Minibinder variants against a MarR family regulator

An arginine stood at the middle of this site, on a target helix with charged residues toward one end and a hydrophobic surface toward the other. The target was a bacterial DNA-binding transcriptional regulator of the MarR family, and its partner was a 74-residue minibinder. All structures and effects on binding were computed, not measured.

Target sequence: MTRARISTPALESVVADLTLAIGQLLRRLRSEAHPGELNLSQASVLARLAREGPLTTADLARAESMKPQSMKAILAILEEAGCVERQPHPTDGRQILFVPTPKGLEERKRRTAAKREWLVDALAGLDQAEIDALAAAIPIIKRLGDS

Starting binder: SSERKKEIEKAFKKFVEKNFDYYYNKFKKKFFKENPDLSDEEKKEKFKKRVYNIFELAFFINLLDDGFDLSLFQ

Predicted structure:
């Protein structure tokens, strides 16, 4: 057996399969964030505010690839739920910034914990060989990131 | 990056300390059923290692999904 036995089409198929599989796993993980009560778009906006700090409606609309009117509707729902709040823009009084509230941050932590709980349960359903195979991927990913 | 790595290691250690006993006890019955031929000490040691590996994977995947926001694990 030689290393040349893996053809370019076979490698391309493995990459495509891996990409689709990881995407499916992350989508399933995100669906297990219930009972957060927020839909995916609402949760995405809240997460962005928590990570990137105060943002205007326009900033958020661009970041989420949405129209400003759609973003205004999401922010209204988040504000009504008590998860975000407004603050004045420090240099342009005509603009309003949105930030997460303490309730929004706690909701985000609860949703992450729910995802984590599902993930631990799902991984516990795998046999030892499957767990070992997944764990062995970690140093390979590190090596690729260091190259 | 060295500082980032230390932050990740600290967050993982805290995650394990907070959660290990709960999940160990939650899955113990299933694991011991699957390994009837091992001694009690062998079961405990092997199962602790399996729980730890499960936690490493869960922590990694959860961080990947949340954009490496370590505050979620505080």
């Amino acid at each position: 057996m030689t290393r040349a036995r893996i053809s370019t089409p076979a490698l391309e198929s493995v990459v495509a399969d891996l990409t689709l599989a990881i995407g499916q796993l992350l989508r399933r993980l995100r669906s297990e964030a219930h009972p957060g009560e927020l839909n995916l778009s609402q949760a995405s906006v809240l997460a962005r505010l928590a990570r990137e700090g105060p943002l205007t409606t326009a900033d958020l609309a661009r970041a989420e690839s949405m129209k400003p009117q759609s973003m205004k509707a999401i922010l209204a729902i988040l504000e009504e739920a008590g998860c975000v709040e407004r603050q004045p823009h420090p240099t342009d009084g005509r603009q309003i910034l949105f930030v997460p509230t303490p309730k929004g941050l706690e909701e985000r932590k609860r949703r992450t914990a729910a995802k984590r709980e599902w993930l631990v349960d799902a991984l516990a359903g795998l046999d030892q060989a499957e767990i070992d195979a997944l764990a062995a991927a970690i140093p390979i990913i590190k090596r690729l990131g260091d190259s | 990056s060295s500082e980032r790595k230390k932050e990740i290691e600290k967050a993982f250690k805290k995650f394990v300390e907070k959660n290990f006993d709960y999940y160990y006890n939650k899955f113990k019955k299933k694991f011991f059923k699957e390994n009837p031929d091992l001694s009690d000490e062998e079961k405990k040691e092997k199962f602790k290692k399996r729980v730890y590996n499960i936690f490493e994977l869960a922590f990694f995947i959860n961080l990947l999904d949340d954009g490496f926001d370590l505050s979620l694990f505080q």

That arginine, the target's Arg116, lay against the binder's Phe15, Asn62 and Phe73. The binder's second helix laid Ile54, Leu57, Phe60 and Ile61 along the hydrophobic surface, while its Asp65, Asp66 and Asp69 faced the target's Arg30, Lys115 and Arg108. Each mutant was made from, and compared with, the best design so far, called the template. Every replacement was in the binder, and all residues numbered above 100 belong to the target.

With methionine in place of Arg50, the predicted interaction was undisturbed. This second-helix position gave up a hydrogen bond to the backbone of Leu126 and rested against Ile131 instead, while the binder's Ile54 and Phe60 extended their contacts. The added packing may have offset the lost bond.

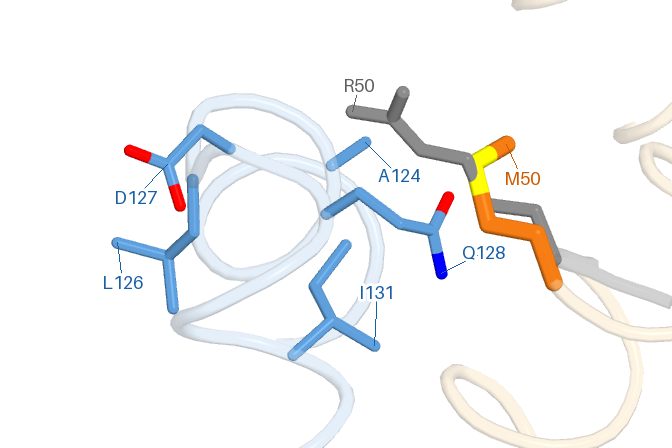
Methionine in place of Arg50, with the old side chain gray, the new one orange, and target residues including Leu126 and Ile131 blue. In every panel, a dashed line is a polar contact in that particular model; the text counts only contacts that most of the models share.

Next came histidine in place of Asn62, predicted to do nothing to binding. Asparagine had leaned on Arg116 from the second helix. Histidine kept that contact, reached Lys115 and hydrogen-bonded to the Arg116 backbone, but losses elsewhere, including the bond from the binder's Asp66 to Thr112, perhaps cancelled the gain.

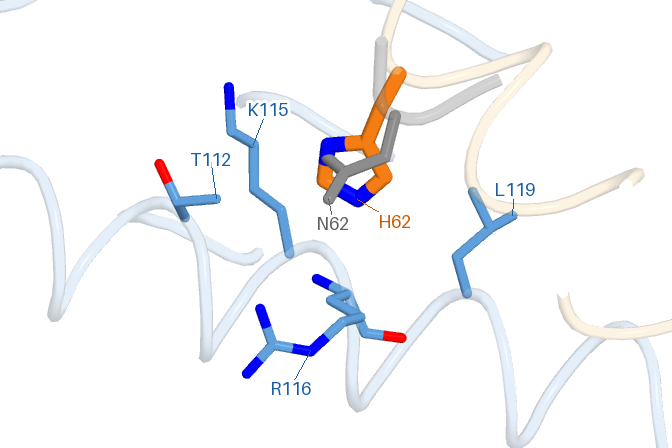
Histidine in place of Asn62, beside the target's Thr112, Lys115, Arg116 and Leu119.

With tyrosine in place of Ile61, the modelled interface became weaker. Isoleucine had nestled against the target's Leu25 and Leu119. The mutant could not be placed reliably, so its contacts offered no explanation, though a polar hydroxyl would plausibly be unwelcome among leucines.

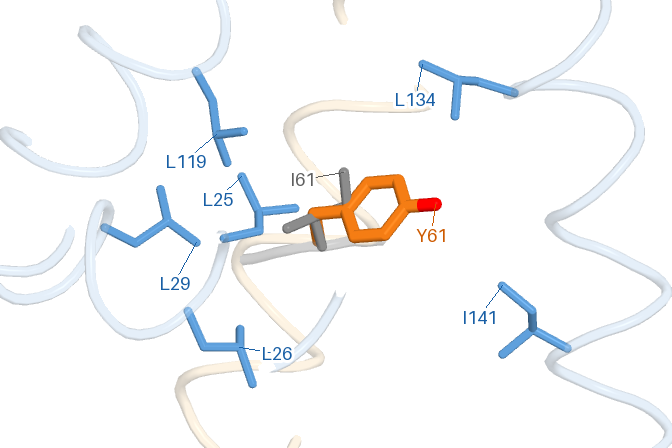
Tyrosine in place of Ile61, with the target's Leu25, Leu26, Leu29 and Leu119.

Computed binding with glutamine in place of Asn62 was about the same. The longer amide stayed against Arg116 and bonded to the backbone of Thr112, while the binder's Asp66 lost its own bond to that threonine and Phe73 left Arg116. It looked like an even exchange.

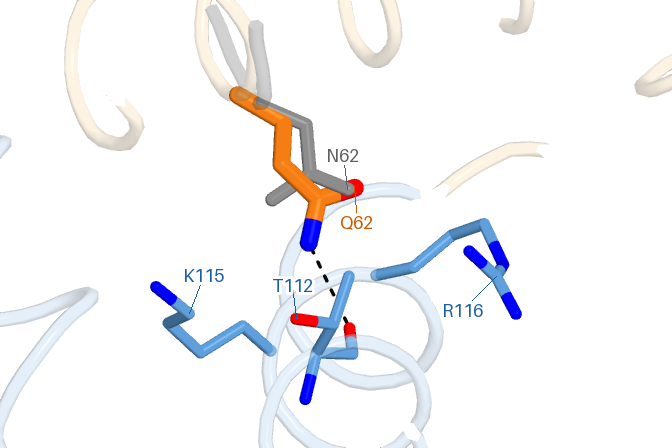
Glutamine in place of Asn62, near the target's Thr112, Lys115 and Arg116.

Lysine in place of Arg50 was predicted to leave the binder about as potent as the template. It preserved both the positive charge and the hydrogen bond to the Leu126 backbone. The binder's Asn62 and Phe73 slipped away from Arg116 at no evident cost.

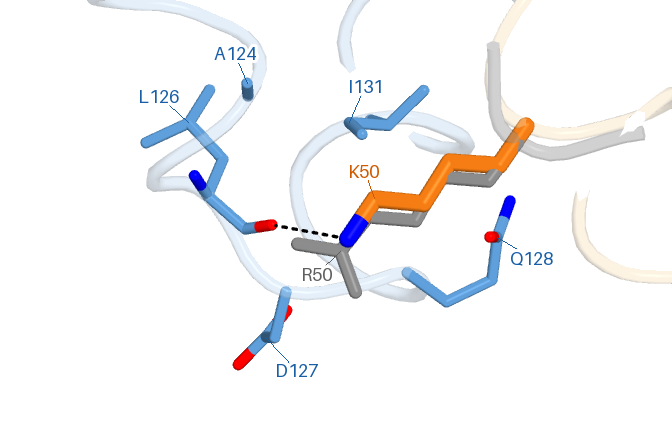
Lysine in place of Arg50, with the target's Leu126, Gln128 and Ile131.

With leucine in place of Asp65, the predicted interaction was undermined. This second-helix aspartate had lain against the target's Leu26 and Leu29 and formed salt bridges with its Arg30 and Lys115. No trustworthy arrangement emerged for the mutant, but leucine cannot pair with a positive charge, so loss of those bridges was the likely cause.

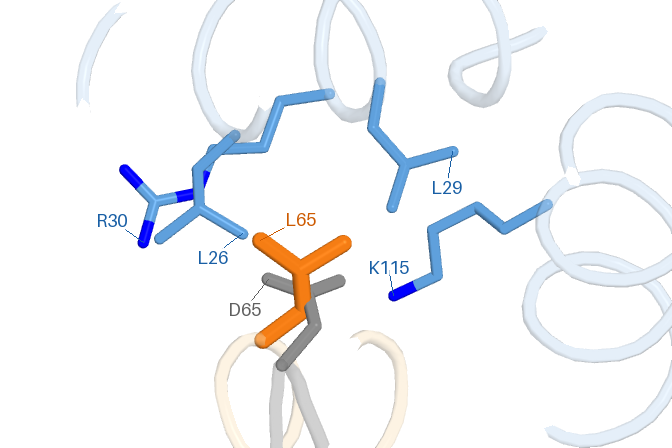
Leucine in place of Asp65, among the target's Leu26, Leu29, Arg30 and Lys115.

For histidine in place of Lys30, the prediction was no real effect on binding. From the first helix, lysine had only grazed Ala124 and Gly125, whereas histidine hydrogen-bonded to the Ala124 backbone. The binder's Tyr23 also gained a bond to Glu117, but its Asn62 and Phe73 lost touch with Arg116. The starting design remained the template.

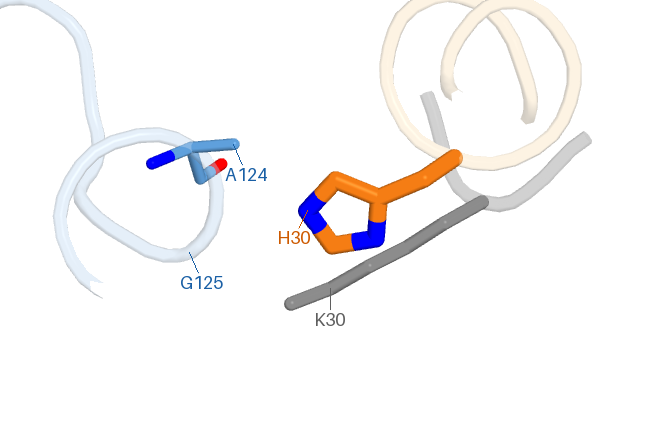
Histidine in place of Lys30, next to the target's Ala124 and Gly125.

With isoleucine in place of Leu57, the modelled interface became stronger. Leucine had sat among Leu123, Ile131, Leu134 and Ile138, and isoleucine kept them all while adding Ala135. The binder's Ile54 also reached Ile131, although its Ile61 lost the target's Leu25 and its Phe73 lost Arg116. Branching closer to the backbone apparently suited this hydrophobic patch, and the mutant became the template.

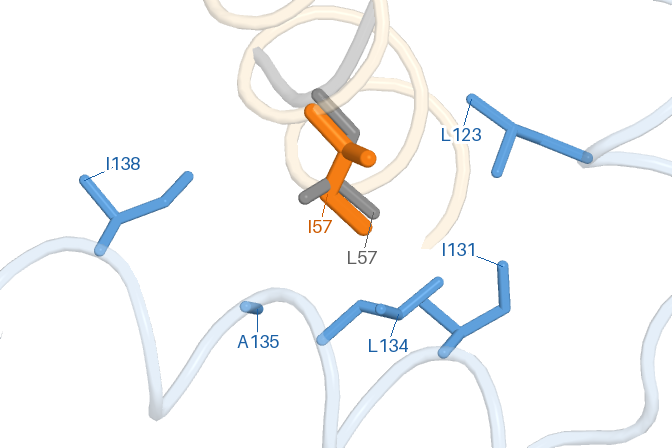
Isoleucine in place of Leu57, among the target's Leu123, Ile131, Leu134, Ala135 and Ile138.

With leucine in place of Phe55 and threonine in place of Ser71, predicted binding was about the same. On the second helix, phenylalanine had pressed against Val120, which leucine scarcely reached. In the loop near the binder's end, serine had brushed Lys109, and threonine found no lasting partner. Neither original contact seemed essential, and the pair was set aside.

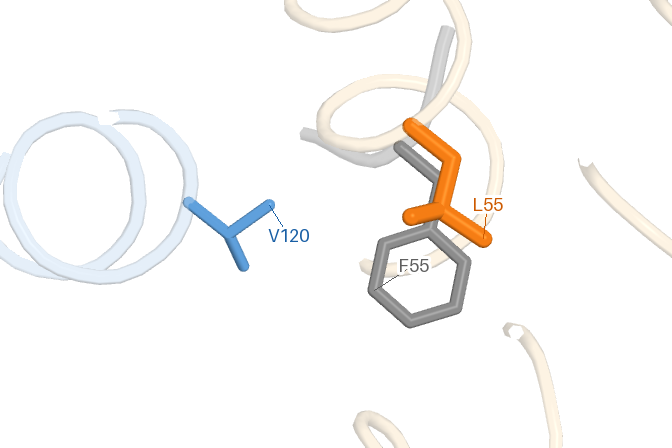
Leucine in place of Phe55, beside the target's Val120.

Glutamate in place of Asp37 left the binder's expected affinity level with the template's. Neither acid made sustained contact with the target from this loop. Elsewhere the binder's Ile61 and Phe73 recovered their contacts with the target's Leu25 and Arg116, respectively, without apparent benefit.

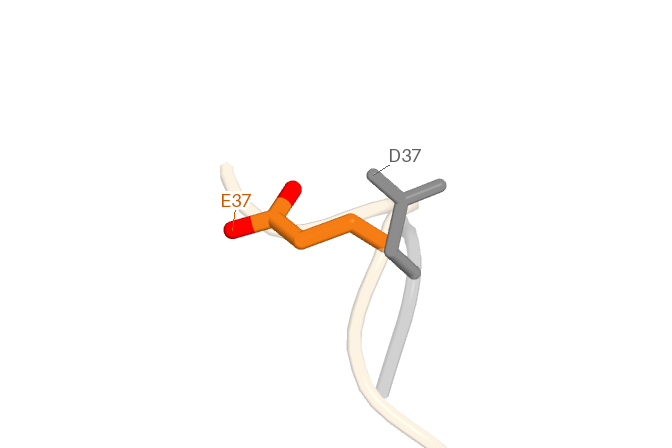
Glutamate in place of Asp37, with no target residue near enough to be drawn.

With leucine in place of both Phe55 and Asn62, the predicted interaction was reinforced. Leu55 again only skimmed Val120. Where Asn62 had touched just Arg116, Leu62 lay against the target's Leu29, Lys115, Arg116 and Leu119. On the binder's first helix, Asn19 gained a hydrogen bond to Arg116 and Tyr22 gained one to Glu117.

Leu62 was the likelier contributor, since Leu55 had made no difference in its earlier pairing, but it was never tried alone. A nonpolar side chain may have suited the neighbouring leucines and the aliphatic stems of lysine and arginine better than asparagine, histidine or glutamine had. Both replacements were carried forward.

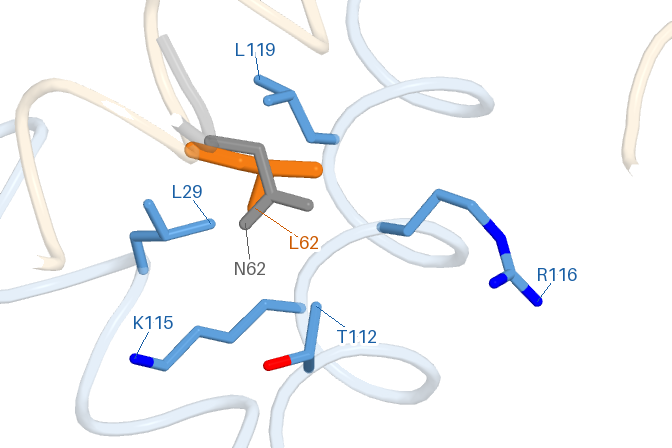
Leucine in place of Asn62, with the target's Leu29, Lys115, Arg116 and Leu119.

Next came glutamate in place of Ile8, predicted to enhance binding. Isoleucine, early in the first helix, had had no regular partner on the target, whereas glutamate formed a salt bridge with Lys142. The binder's Phe60 also settled against that lysine, while its Glu56 left Ile138. Pairing a charge at the edge of the hydrophobic surface probably explained the gain, and this mutant became the template.

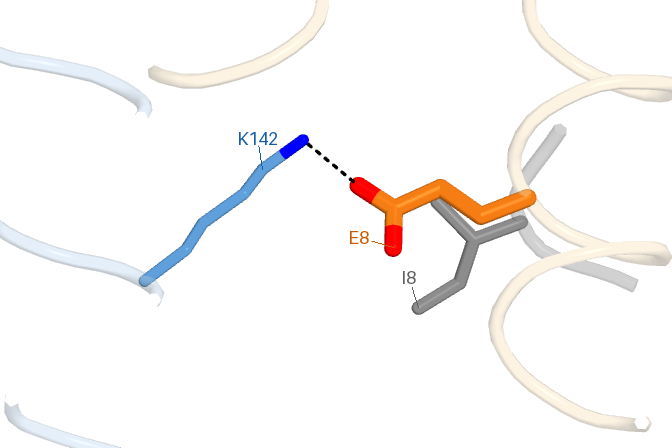
Glutamate in place of Ile8, with the target's Lys142.

With glutamate in place of Ile61, the modelled interface became weaker. The new side chain still lay against the target's Leu25 and Leu119, but that put a carboxylate among hydrocarbons, where shedding its water was presumably costly. The bond from the binder's Tyr22 to Glu117 also disappeared. Ile61 was retained.

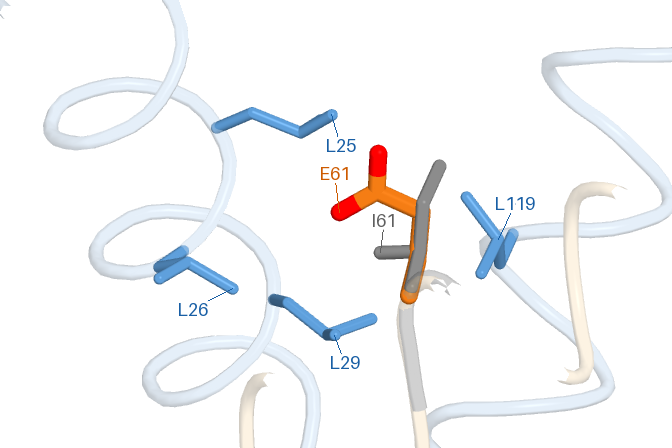
Glutamate in place of Ile61, among the target's Leu25, Leu26, Leu29 and Leu119.

Computed binding with asparagine in place of Tyr23 was essentially unchanged. This first-helix tyrosine had hydrogen-bonded to Arg116 and Glu117 and rested against Arg116 and Val120. Asparagine kept only the Val120 contact, and the binder's Glu56 took over from Ile57 at Ile138. The contacts did not explain why so much could be given up.

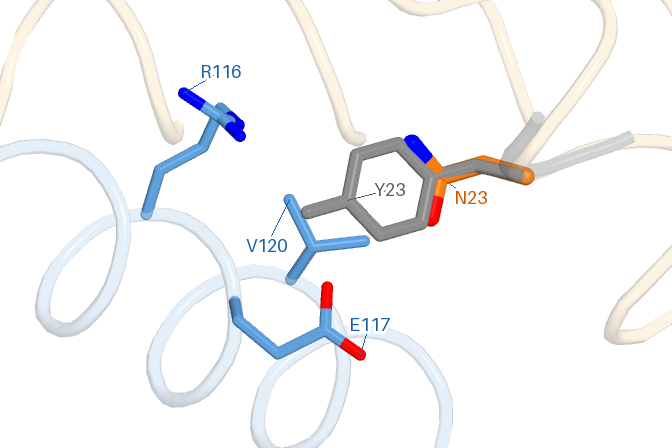
Asparagine in place of Tyr23, near the target's Arg116, Glu117 and Val120.

Methionine in place of Phe27, together with valine in place of Ile61, was predicted to leave the binder about equally potent. On the first helix, methionine held on to Ala124 but not Asp121, which also lost its salt bridge to the binder's Lys26. Valine still reached the target's Leu25 and Leu119, suggesting that a smaller nonpolar side chain could serve there. Neither replacement was kept.

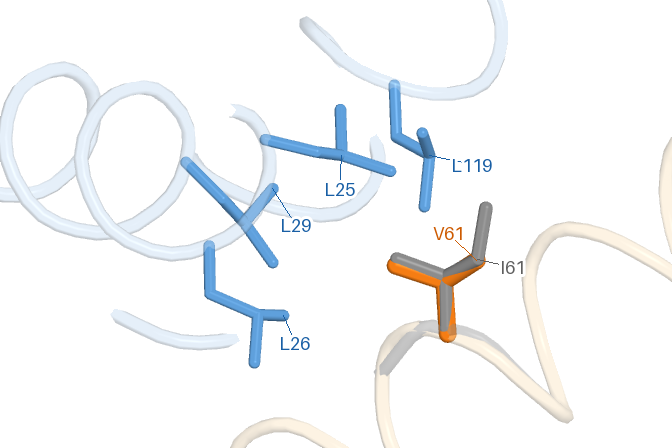
Valine in place of Ile61, with the target's Leu25, Leu26, Leu29 and Leu119.

With valine in place of Ile54, the predicted interaction was undisturbed. The shorter side chain let go of Val120 and Ala124 but stayed against Leu123 and Ile131, which may have been the more important part of its footprint.

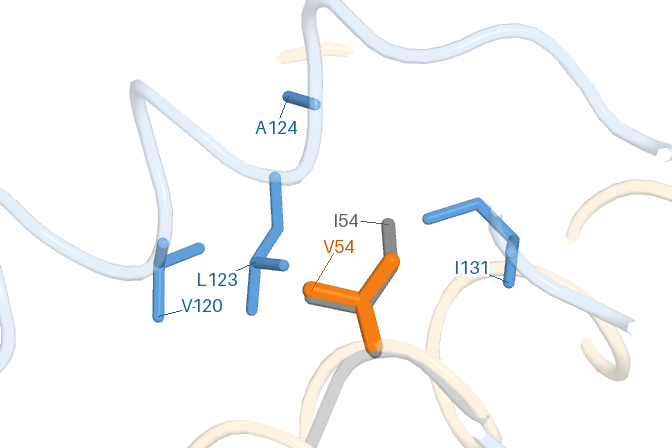
Valine in place of Ile54, beside the target's Val120, Leu123, Ala124 and Ile131.

For phenylalanine in place of Ile61 and glutamate in place of Asp66, the prediction was no net change in binding. The ring kept the target's Leu25 but lost Leu119. Further along the second helix, glutamate retained aspartate's salt bridge to Arg108, added another to Lys115 and hydrogen-bonded to Thr112. One replacement may have compensated for the other, but the result hinted that bulk alone had not been tyrosine's problem at position 61. The template stayed as it was.

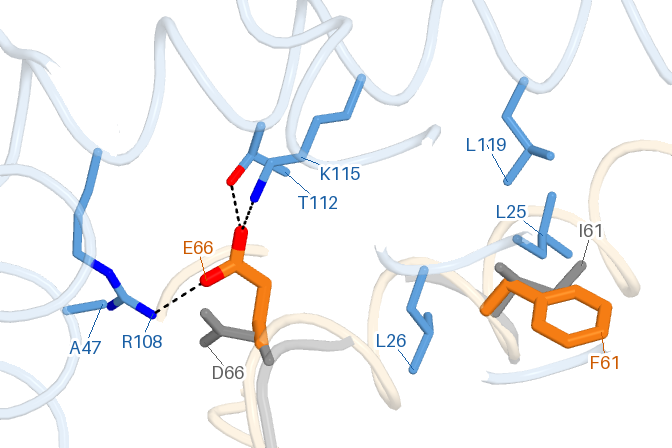
Phenylalanine in place of Ile61 and glutamate in place of Asp66, with the target's Leu25, Arg108, Thr112, Lys115 and Leu119.

With isoleucine in place of Leu72, the modelled interface became neither stronger nor weaker. This loop leucine had rested on Arg108 and Thr112, and isoleucine only brushed them. A new hydrogen bond from the binder's Ser71 to Arg108 may have made up the difference.

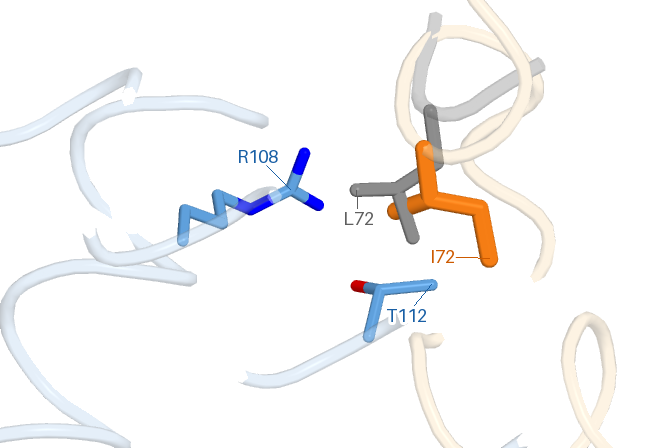
Isoleucine in place of Leu72, near the target's Arg108 and Thr112.

The best design overall carried glutamate in place of Ile8, isoleucine in place of Leu57, and leucine in place of both Phe55 and Asn62. It was predicted to bind far better than the starting design, and its interface was modelled with confidence.

Final binder: SSERKKEEEKAFKKFVEKNFDYYYNKFKKKFFKENPDLSDEEKKEKFKKRVYNILEIAFFILLLDDGFDLSLFQ

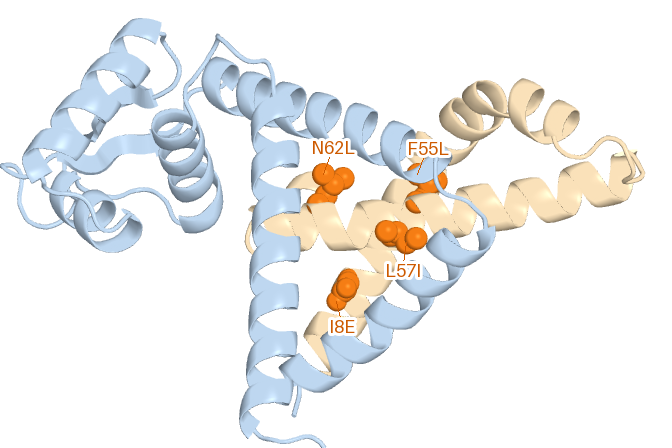
The final complex, with the target pale blue, the binder pale orange, and side chains that differ from the start as orange spheres.

Against this target, the predictions favored a hydrophobic face on the binder's second helix, built from positions 54, 57, 60, 61 and 62. Isoleucine or valine served at 54, and isoleucine was preferred to leucine at 57, where it reached Ala135. Phe60 covered Ile138 and Ile141. Position 61 called for a nonpolar side chain against the target's Leu25 and Leu119, and leucine appeared to suit 62, beside Arg116.

Around that core, the predictions favored acids facing the target's basic residues: the binder's Glu8 against Lys142, and its Asp65 against the target's Arg30 and Lys115. The binder's Asp66 and Asp69 paired with Arg108, though the need for those charges went untested. Binder positions 23, 27, 30, 50 and 72 tolerated the replacements tried, and extra hydrogen bonds to the target's backbone brought no predicted gain. The changes to avoid were a polar or charged group at 61 and a hydrophobic side chain in place of the acid at 65.